# Improving a Minibinder Against a DMP19 C-Terminal Domain Protein, One Trial at a Time

The target is a DNA mimic protein DMP19 C-terminal domain-containing protein from Pseudomonadota.

Target sequence: MKGAGWTLDALSDEDQQLVALWRMEADINNGGFMQFQCNWGDPTCQLALRALQAMGAMQTHAILAGMRGLLDRLEDDPAIEELADLYDALSEDEQQALEAFEDAYFERPEDLARLGLLHFGAERL

Starting binder sequence: SSVTVIKLKLEFNVRKLGFDDEEVKLQIAFYIFIIIRIIKRLYDDVSSVEIKVESITRDENGKVTVKLSVYIRTKDGNEYVFNVTNLQPVR

A model of the two together, with the target as the first chain:
Amino acid sequence: MKGAGWTLDALSDEDQQLVALWRMEADINNGGFMQFQCNWGDPTCQLALRALQAMGAMQTHAILAGMRGLLDRLEDDPAIEELADLYDALSEDEQQALEAFEDAYFERPEDLARLGLLHFGAERL
Amino acid sequence: SSVTVIKLKLEFNVRKLGFDDEEVKLQIAFYIFIIIRIIKRLYDDVSSVEIKVESITRDENGKVTVKLSVYIRTKDGNEYVFNVTNLQPVR
């Protein structure tokens, strides 16, 4: 969604969570966790974590939180400007852990669409 | 309600494209729900939103790609079109 990042603050917290879930699913499915993190940064990741918890997707939440934890030591590194920089800044062990988190994510421990529709779509239907 | 109408159109279009996978249909419905809800919250003057499923394809690795066109018409007569691509890996 063009411009969503510029108007995100105008949305309710619930709608920000929905945007974050969309960004998460679109970018992780297209280019993995690094694409998601590089394109949208930590604020979207934290919103996605809140959304996953709110809708009860706790296994997916743990996986995303584990991935985010791999980035803790890189949080203030000014040399990281692009996707290739981010991946290359990880150690071999961290890259292996990232790949394991991605494998776990793609095993789809929860039906995120079902949980999301149940939680966020509980309106007059 | 506009959410109900769009959900029915999505289910109908997905069946016409020959996809019966319930997980794929539910995931498309969730993405459509998100798109509609966010558009209605960001734009005050929306008169209509129409979503068309352009394609559902499966690659050699079993990954499913869904391409959507989102048509937004505002009350002043302007029309906006977004193209959305979503990939769904085989579980």
């Amino acid at each position: 969604m063009k411009g969503a990042g510029w108007t995100l603050d105008a949305l309710s917290d619930e709608d920000q969570q929905l945007v974050a879930l969309w960004r998460m699913e679109a970018d992780i499915n297209n280019g993995g966790f690094m694409q998601f993190q590089c394109n949208w940064g930590d604020p979207t990741c934290q919103l996605a974590l809140r959304a996953l918890q709110a809708m009860g997707a706790m296994q997916t939440h743990a996986i995303l939180a584990g991935m985010r934890g791999l980035l803790d030591r890189l949080e203030d590194d000014p040399a990281i400007e692009e996707l290739a920089d981010l991946y290359d800044a990880l150690s071999e062990d961290e890259q292996q852990a990232l790949e394991a988190f991605e494998d776990a994510y793609f095993e789809r421990p929860e039906d995120l669409a079902r949980l999301g529709l149940l939680h966020f779509g509980a309106e007059r239907l | 309600s506009s959410v109900t109408v769009i959900k029915l159109k999505l289910e109908f279009n997905v069946r016409k494209l020959g996809f019966d996978d319930e997980e794929v249909k539910l995931q498309i419905a969730f993405y459509i729900f998100i798109i509609i809800r966010i558009i209605k919250r960001l734009y005050d003057d929306v008169s209509s939103v129409e979503i068309k499923v352009e394609s559902i394809t499966r690659d050699e690795n079993g990954k499913v790609t869904v391409k959507l066109s989102v048509y937004i018409r505002t009350k002043d007569g302007n029309e906006y079109v977004f193209n959305v691509t979503n990939l769904q890996p085989v579980r």

Nothing described here was made or tested in a laboratory; the structures and the binding effects are all computed predictions.

## 1. L26E and V84L

Two replacements are made together. L26→E is on binder helix 1, where the leucine lies loosely near the target's D111, A113, R114 and L117. V84→L is in a loop, where the valine packs against the target's W22. The pair outperforms the starting sequence in silico by a plain margin. E26 now sits near D111, a like charge that should not help by itself, while the backbone of L84 hydrogen-bonds to W22. The binder also shifts, bringing R15 onto F106 and L87 onto W22. These new contacts may explain the gain, but the two replacements cannot be separated. Both enter the parent sequence.

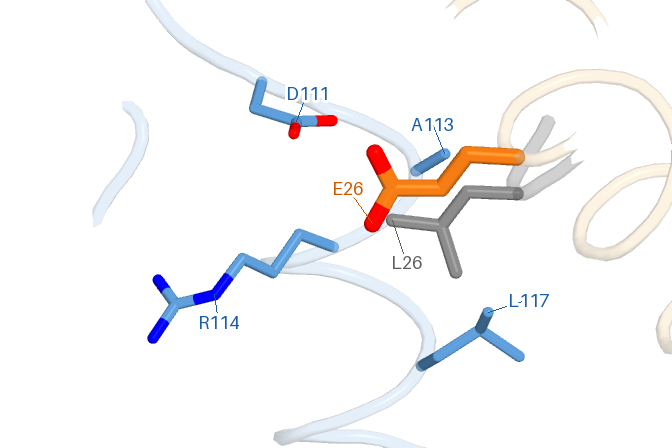
L26→E, with the old side chain in gray, the new one in orange and the target's D111, A113, R114 and L117 in blue. Each close-up shows one of several predicted models, with close polar atoms joined by dashes; the text follows the consensus of the predictions, so the two can differ.

## 2. Y43L

Y43→L is in a binder loop just after helix 1. The tyrosine makes only slight contact with the target's A4 and W6. The variant scores level with the parent sequence, which stays unchanged. L43 has no lasting contact with the target, so little seems to be lost because little was there.

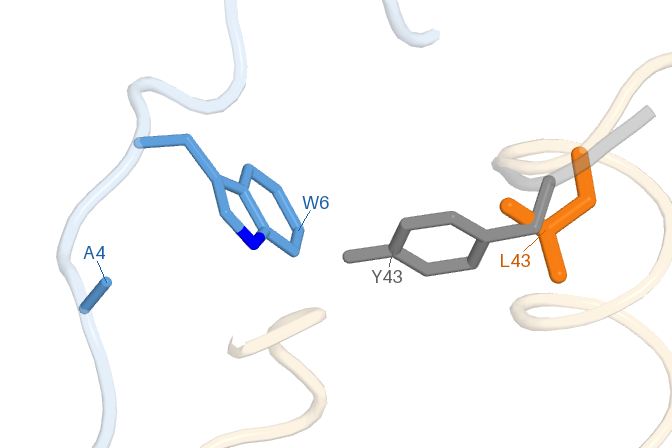
Y43→L beside the target's A4 and W6.

## 3. L42A

L42→A is at the end of binder helix 1, where the leucine packs against the target's W6 and L11. The replacement is predicted to destabilize the complex severely, and the parent sequence keeps L42. The model finds no reliable pose for A42, so its contacts cannot be read. Alanine is much smaller than leucine and probably leaves the greasy surface of W6 and L11 poorly covered.

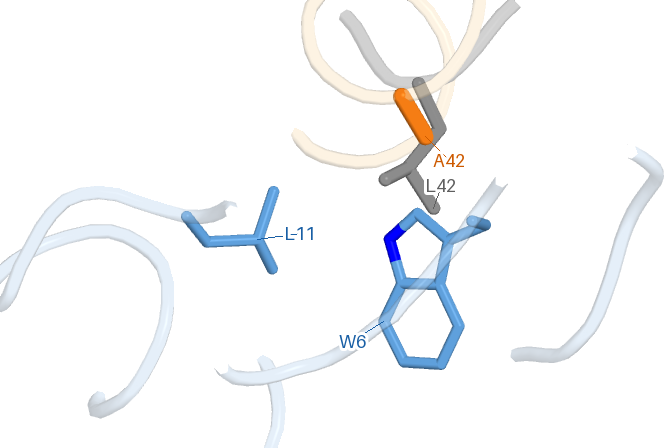
L42→A beside the target's W6 and L11.

## 4. E11F and R37K

E11→F is on binder strand 1, where the glutamate has no lasting target contact. R37→K is on helix 1, where the arginine forms salt bridges with the target's E14 and D15, packs on L18 and hydrogen-bonds to the backbone of F120. Together they score far below the parent sequence, which is kept. No trustworthy pose emerges. Lysine keeps the positive charge but has a smaller polar head than arginine, so it may not replace all of these contacts. The part played by F11 remains unknown.

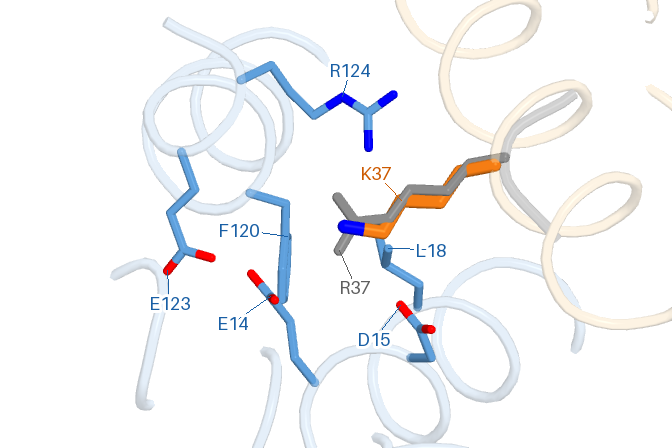
R37→K among the target's E14, D15, L18, F120, E123 and R124.

## 5. R15L

R15→L is in a binder loop, where the arginine packs against the target's F106. The variant underperforms the parent sequence in silico by a plain margin, so R15 stays. L15 has no lasting target contact. The binder shifts, V3 gains contact with G121, and the backbone hydrogen bond from L84 to W22 disappears. The shorter leucine probably cannot cover F106 as the long arginine does.

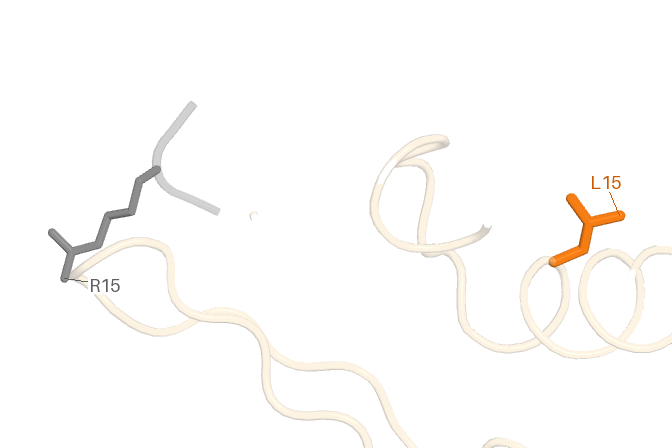
R15→L, with the old binder laid onto the new pose and no target residue close enough to be drawn.

## 6. R37S

R37→S returns to the helix 1 arginine that pairs with the target's E14 and D15, packs on L18 and bonds to the backbone of F120. This time it is the only replacement. It is expected to hurt binding badly, and the parent sequence is unchanged. The predicted complex is too uncertain to show what S37 touches. Serine is short and uncharged, so it cannot form the salt bridges, a likely reason for the drop.

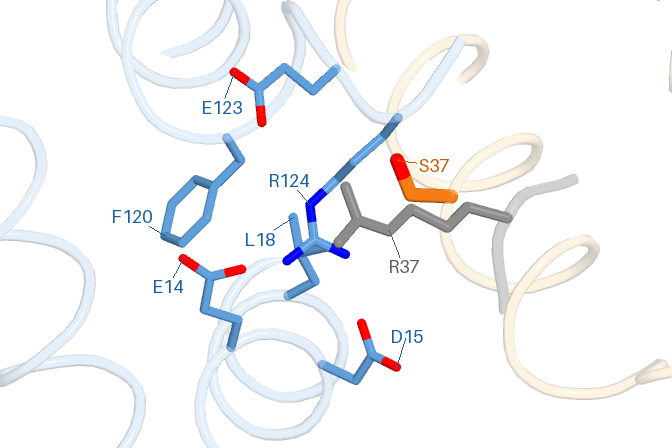
R37→S among the target's E14, D15, L18, F120, E123 and R124.

## 7. F30Q and T85R

F30→Q is on binder helix 1, where the phenylalanine packs against the target's A113, G116 and L117. T85→R is in a loop, where the threonine packs on A26 and its backbone hydrogen-bonds to W22. The double variant scores far below the parent sequence, which keeps F30 and T85. Its pose is unreliable. Placing polar glutamine against a largely nonpolar patch is a plausible cause, though R85 may share the blame.

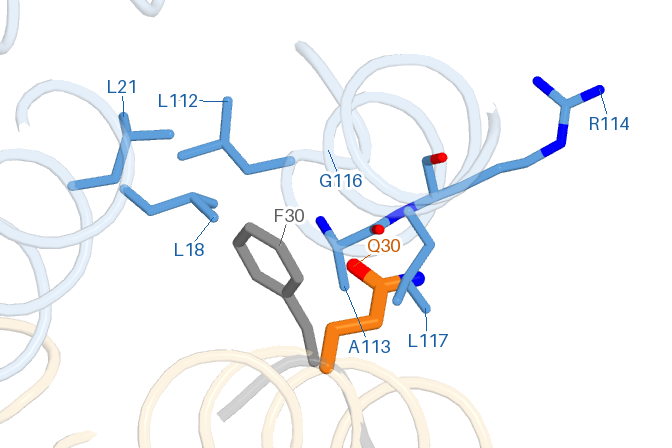
F30→Q, laid onto the earlier design's pose, near the target's L18, L21, L112, A113, R114, G116 and L117.

## 8. N13H and R37D

N13→H is on binder strand 1, where the asparagine lies loosely near the target's N29. R37→D is on helix 1, at the arginine that faces E14 and D15. The pair is predicted to destabilize the complex by a large margin, and neither replacement is kept. No dependable pose is available. D37 would place a negative charge near two acidic target residues, so repulsion is a likely contributor; the effect of H13 cannot be isolated.

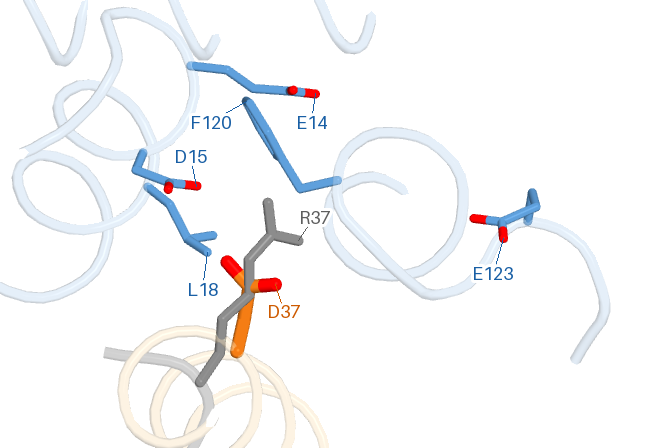
R37→D among the target's E14, D15, L18, F120 and E123.

## 9. I38R

I38→R is on binder helix 1, where the isoleucine packs against the target's D15 and V19. The variant underperforms by a wide margin in silico, and I38 remains in the parent sequence. The model does not place the complex with confidence. Nearby D15 could in principle attract an arginine, but a long, charged side chain probably suits the greasy surroundings poorly.

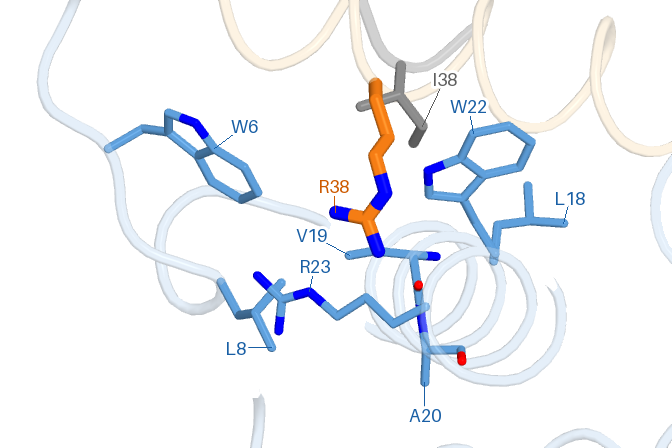
I38→R, laid onto the earlier design's pose, near the target's W6, L8, L18, V19, A20, W22 and R23.

## 10. F30H

F30→H revisits the helix 1 phenylalanine that packs against the target's A113, G116 and L117, now as a single replacement. It is expected to hurt binding severely, so F30 stays. Contacts for H30 cannot be assigned with confidence. Histidine is aromatic too, but smaller and more polar, which suggests that this patch needs a greasy ring and not just any ring.

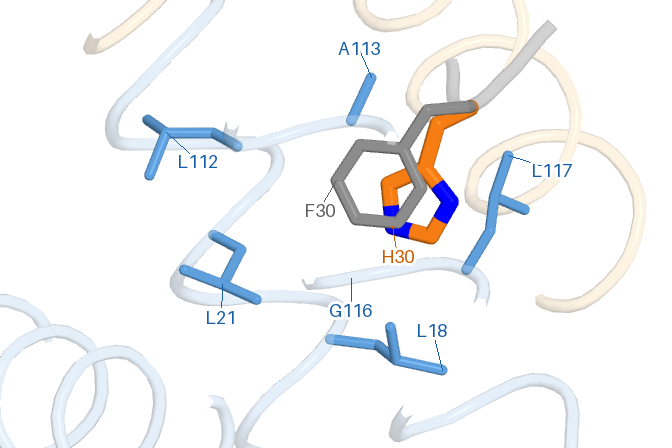
F30→H, laid onto the earlier design's pose, near the target's L18, L21, L112, A113, G116 and L117.

## 11. V81F and L87M

Both replacements are in binder loops. In V81→F, the valine only grazes the target's M1; in L87→M, the leucine packs against W22. Together they score below the parent sequence by a plain margin, and neither is carried forward. The new pose is not reliable enough to interpret. Both changes keep a nonpolar side chain, so polarity does not explain the loss, and the trial cannot say which one matters.

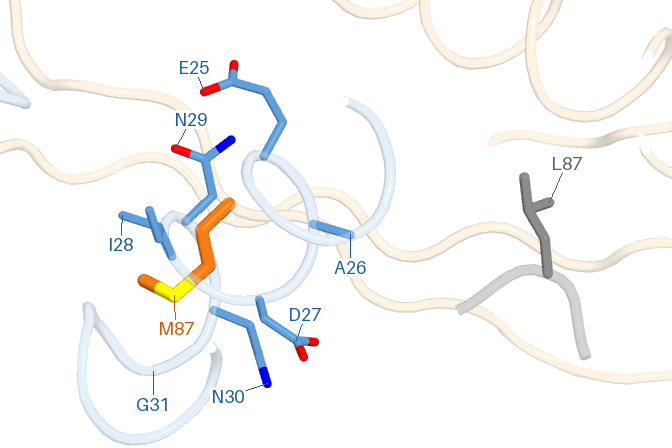
L87→M, laid onto the earlier design's pose, near the target's E25, A26, D27, I28, N29, N30 and G31.

## 12. F12Y and F33H

F12→Y is on binder strand 1, where the phenylalanine has no lasting target contact. F33→H is on helix 1, where the phenylalanine packs against the target's L18, L117, F120 and G121. The pair is predicted to destabilize the complex greatly, leaving the parent sequence as it was. No firm pose results. Histidine's greater polarity probably fits this nonpolar pocket poorly, although Y12 may also contribute.

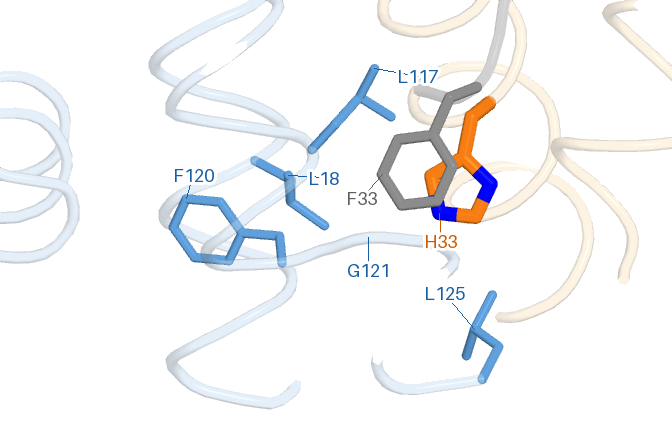
F33→H among the target's L18, L117, F120, G121 and L125.

## 13. Y31H

Y31→H is on binder helix 1, where the tyrosine packs against the target's W22 and E25 and hydrogen-bonds to E25. The variant outperforms the parent sequence in silico by a large margin, and H31 is carried forward. H31 still packs on W22 but loses the bond to E25. Elsewhere, I38 reaches W6, while the backbone of N83 and the side chain of N86 each form a hydrogen bond with W6. L84 loses its backbone bond to W22. The smaller histidine ring may allow this closer fit around W6.

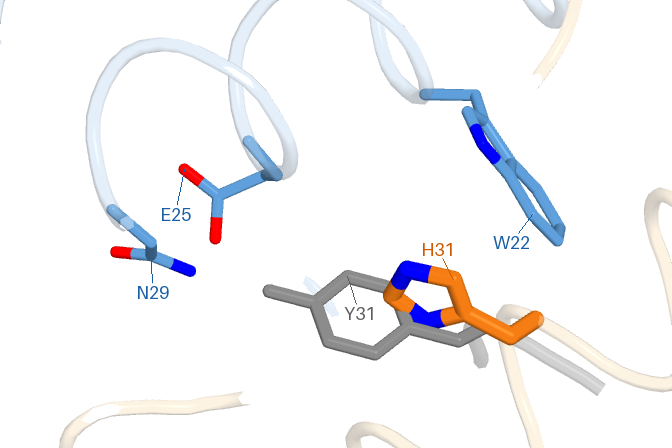
Y31→H beside the target's W22, E25 and N29.

## 14. L17F

L17→F is in a binder loop, where the leucine packs against the target's N29, F106 and R108. The replacement is expected to help, by a plain margin, and F17 joins the parent sequence. F17 keeps N29 and F106, gives up R108, and adds G31, G32 and E102. Strand 1 also draws closer: E11 touches N30, F12 touches N29, and N13 pairs with N29 backbone to backbone. Some contacts with L18 and L11 disappear. The larger aromatic ring probably covers more of this surface.

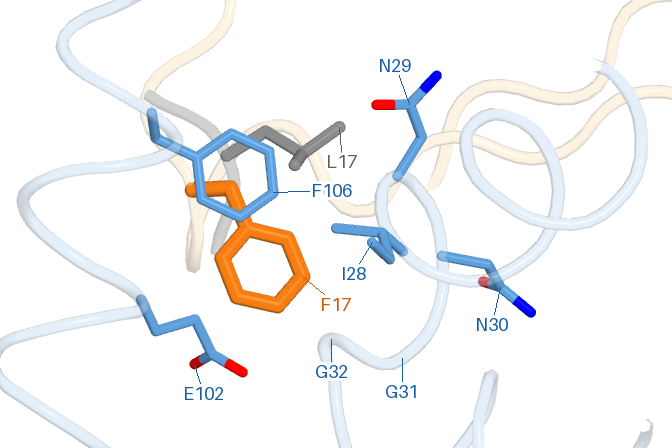
L17→F, with the old binder laid onto the new pose, near the target's I28, N29, N30, G31, G32, E102 and F106.

## 15. E23L

E23→L is on binder helix 1, where the glutamate has no lasting target contact. The variant scores far below the parent sequence, so E23 remains. L23 merely brushes D111, where a nonpolar side chain has little to offer an acidic one. The binder shifts: L8 and L10 leave W22, and E11 leaves N30, while V3, F30 and F33 gain contacts. The lost strand contacts may matter, but they do not fully explain so large a drop.

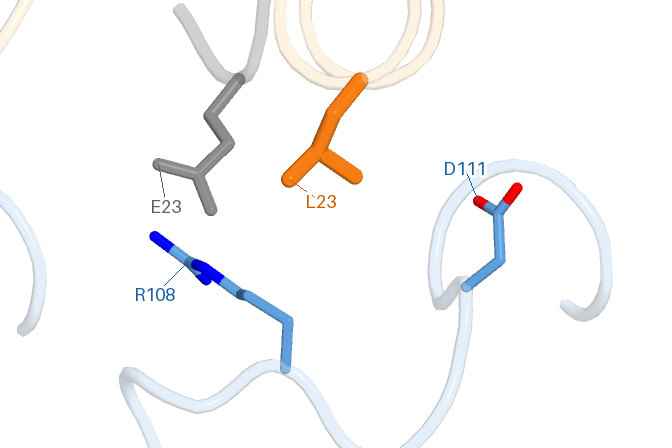
E23→L near the target's R108 and D111.

## 16. F19Y

F19→Y is in a binder loop, where the phenylalanine packs against the target's N29 and F106. The variant underperforms in silico by a plain margin, and F19 is retained. Y19 instead packs on R108 and hydrogen-bonds to it. L8, E11 and F12 lose their contacts with W22, N30 and N29. The added hydroxyl probably favors the polar partner at the expense of the F106 packing.

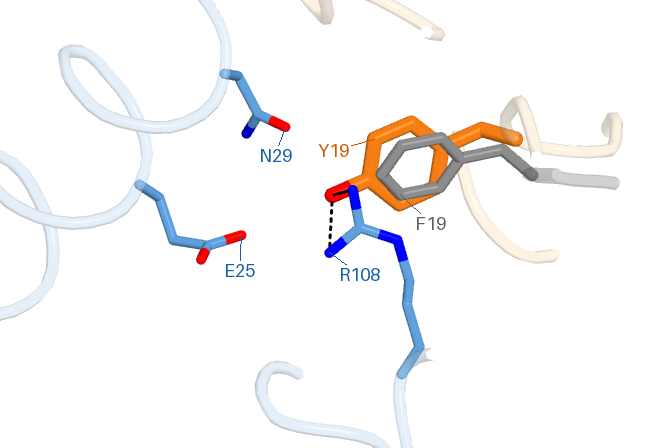
F19→Y, with the old binder laid onto the new pose, near the target's E25, N29 and R108.

## 17. V14L

V14→L is in a binder loop, where the valine has no lasting target contact. The replacement is predicted to destabilize the complex strongly, so V14 stays. L14 only skims N29. R15 regains F106, but E11, F12 and N13 lose their contacts with N30 and N29. The bulkier leucine may disturb the neighboring strand.

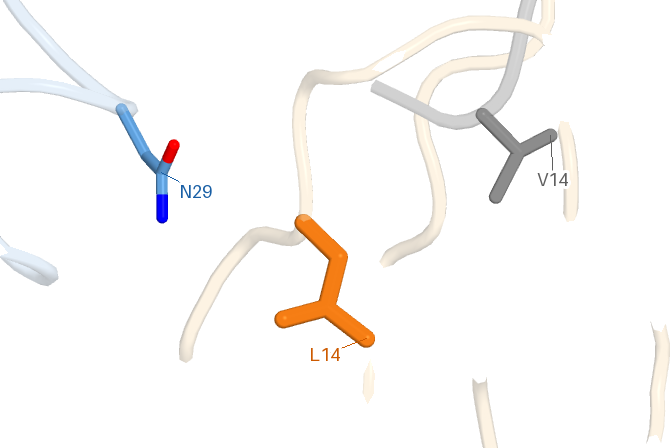
V14→L, with the old binder laid onto the new pose, near the target's N29.

## 18. Y43F

Y43→F is in the loop after binder helix 1, where the tyrosine has no lasting contact with the target in the current parent sequence. The variant scores far below that parent, and Y43 is kept. No confident placement is obtained. The replacement removes only a hydroxyl group, and the contacts do not explain why that should cost so much, especially since L43 was neutral in an earlier parent.

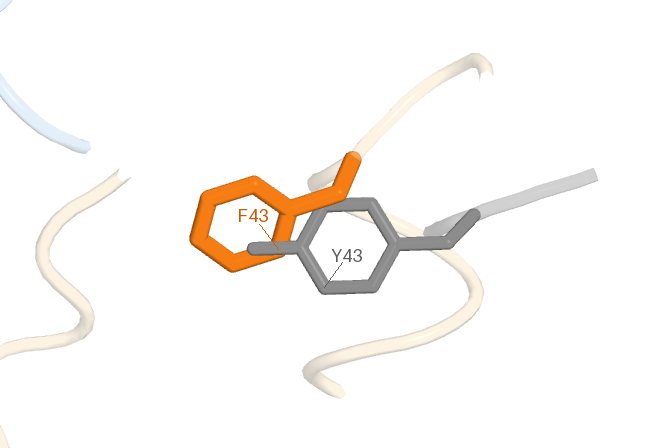
Y43→F, with no target residue close enough to be drawn.

## The best sequence

The overall best is the parent sequence reached in trial 14, which carries L26→E, V84→L, Y31→H and L17→F. It is predicted to bind far better than the starting sequence.

Final binder sequence: SSVTVIKLKLEFNVRKFGFDDEEVKEQIAFHIFIIIRIIKRLYDDVSSVEIKVESITRDENGKVTVKLSVYIRTKDGNEYVFNLTNLQPVR

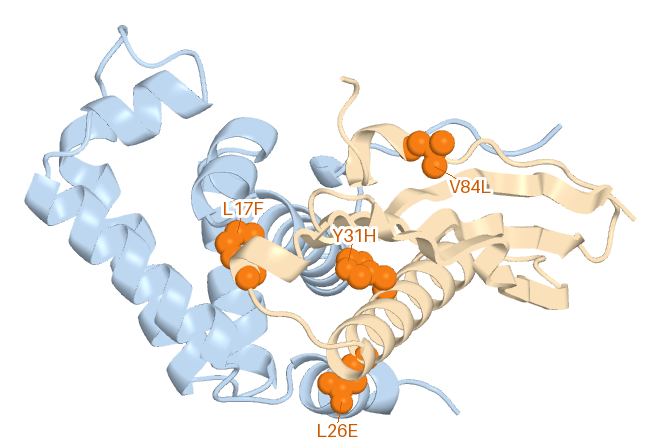
The whole final complex, with the target in pale blue, the binder in pale orange and the side chains that differ from the start as orange spheres.

## What this target wants from a binder

The predictions favor a greasy face on binder helix 1. F30 should stay a large nonpolar aromatic against the target's A113 and G116; histidine alone fails there, and glutamine fails alongside another change. L42 needs its bulk near W6 and L11, and I38 should not become arginine. F33 probably belongs to the same group, though it was tested only in a pair.

Position 37 favors arginine, facing the acidic E14 and the backbone of F120. Serine alone scores far worse, and lysine and aspartate do so in pairs. At position 31, histidine is favored over tyrosine against W22.

In the loops, a phenylalanine at 17 is favored over leucine near N29 and F106, and F19 is favored over tyrosine. E26 and L84 help as a pair, with their separate shares unknown.

Finally, a residue without target contact is not necessarily free to change: replacements at E23 and V14 score far worse, and Y43 tolerates leucine in one parent but not phenylalanine in a later one. The predictions advise against polar side chains in the greasy helix patches, loss of the arginine at 37, and casual changes at these quiet positions.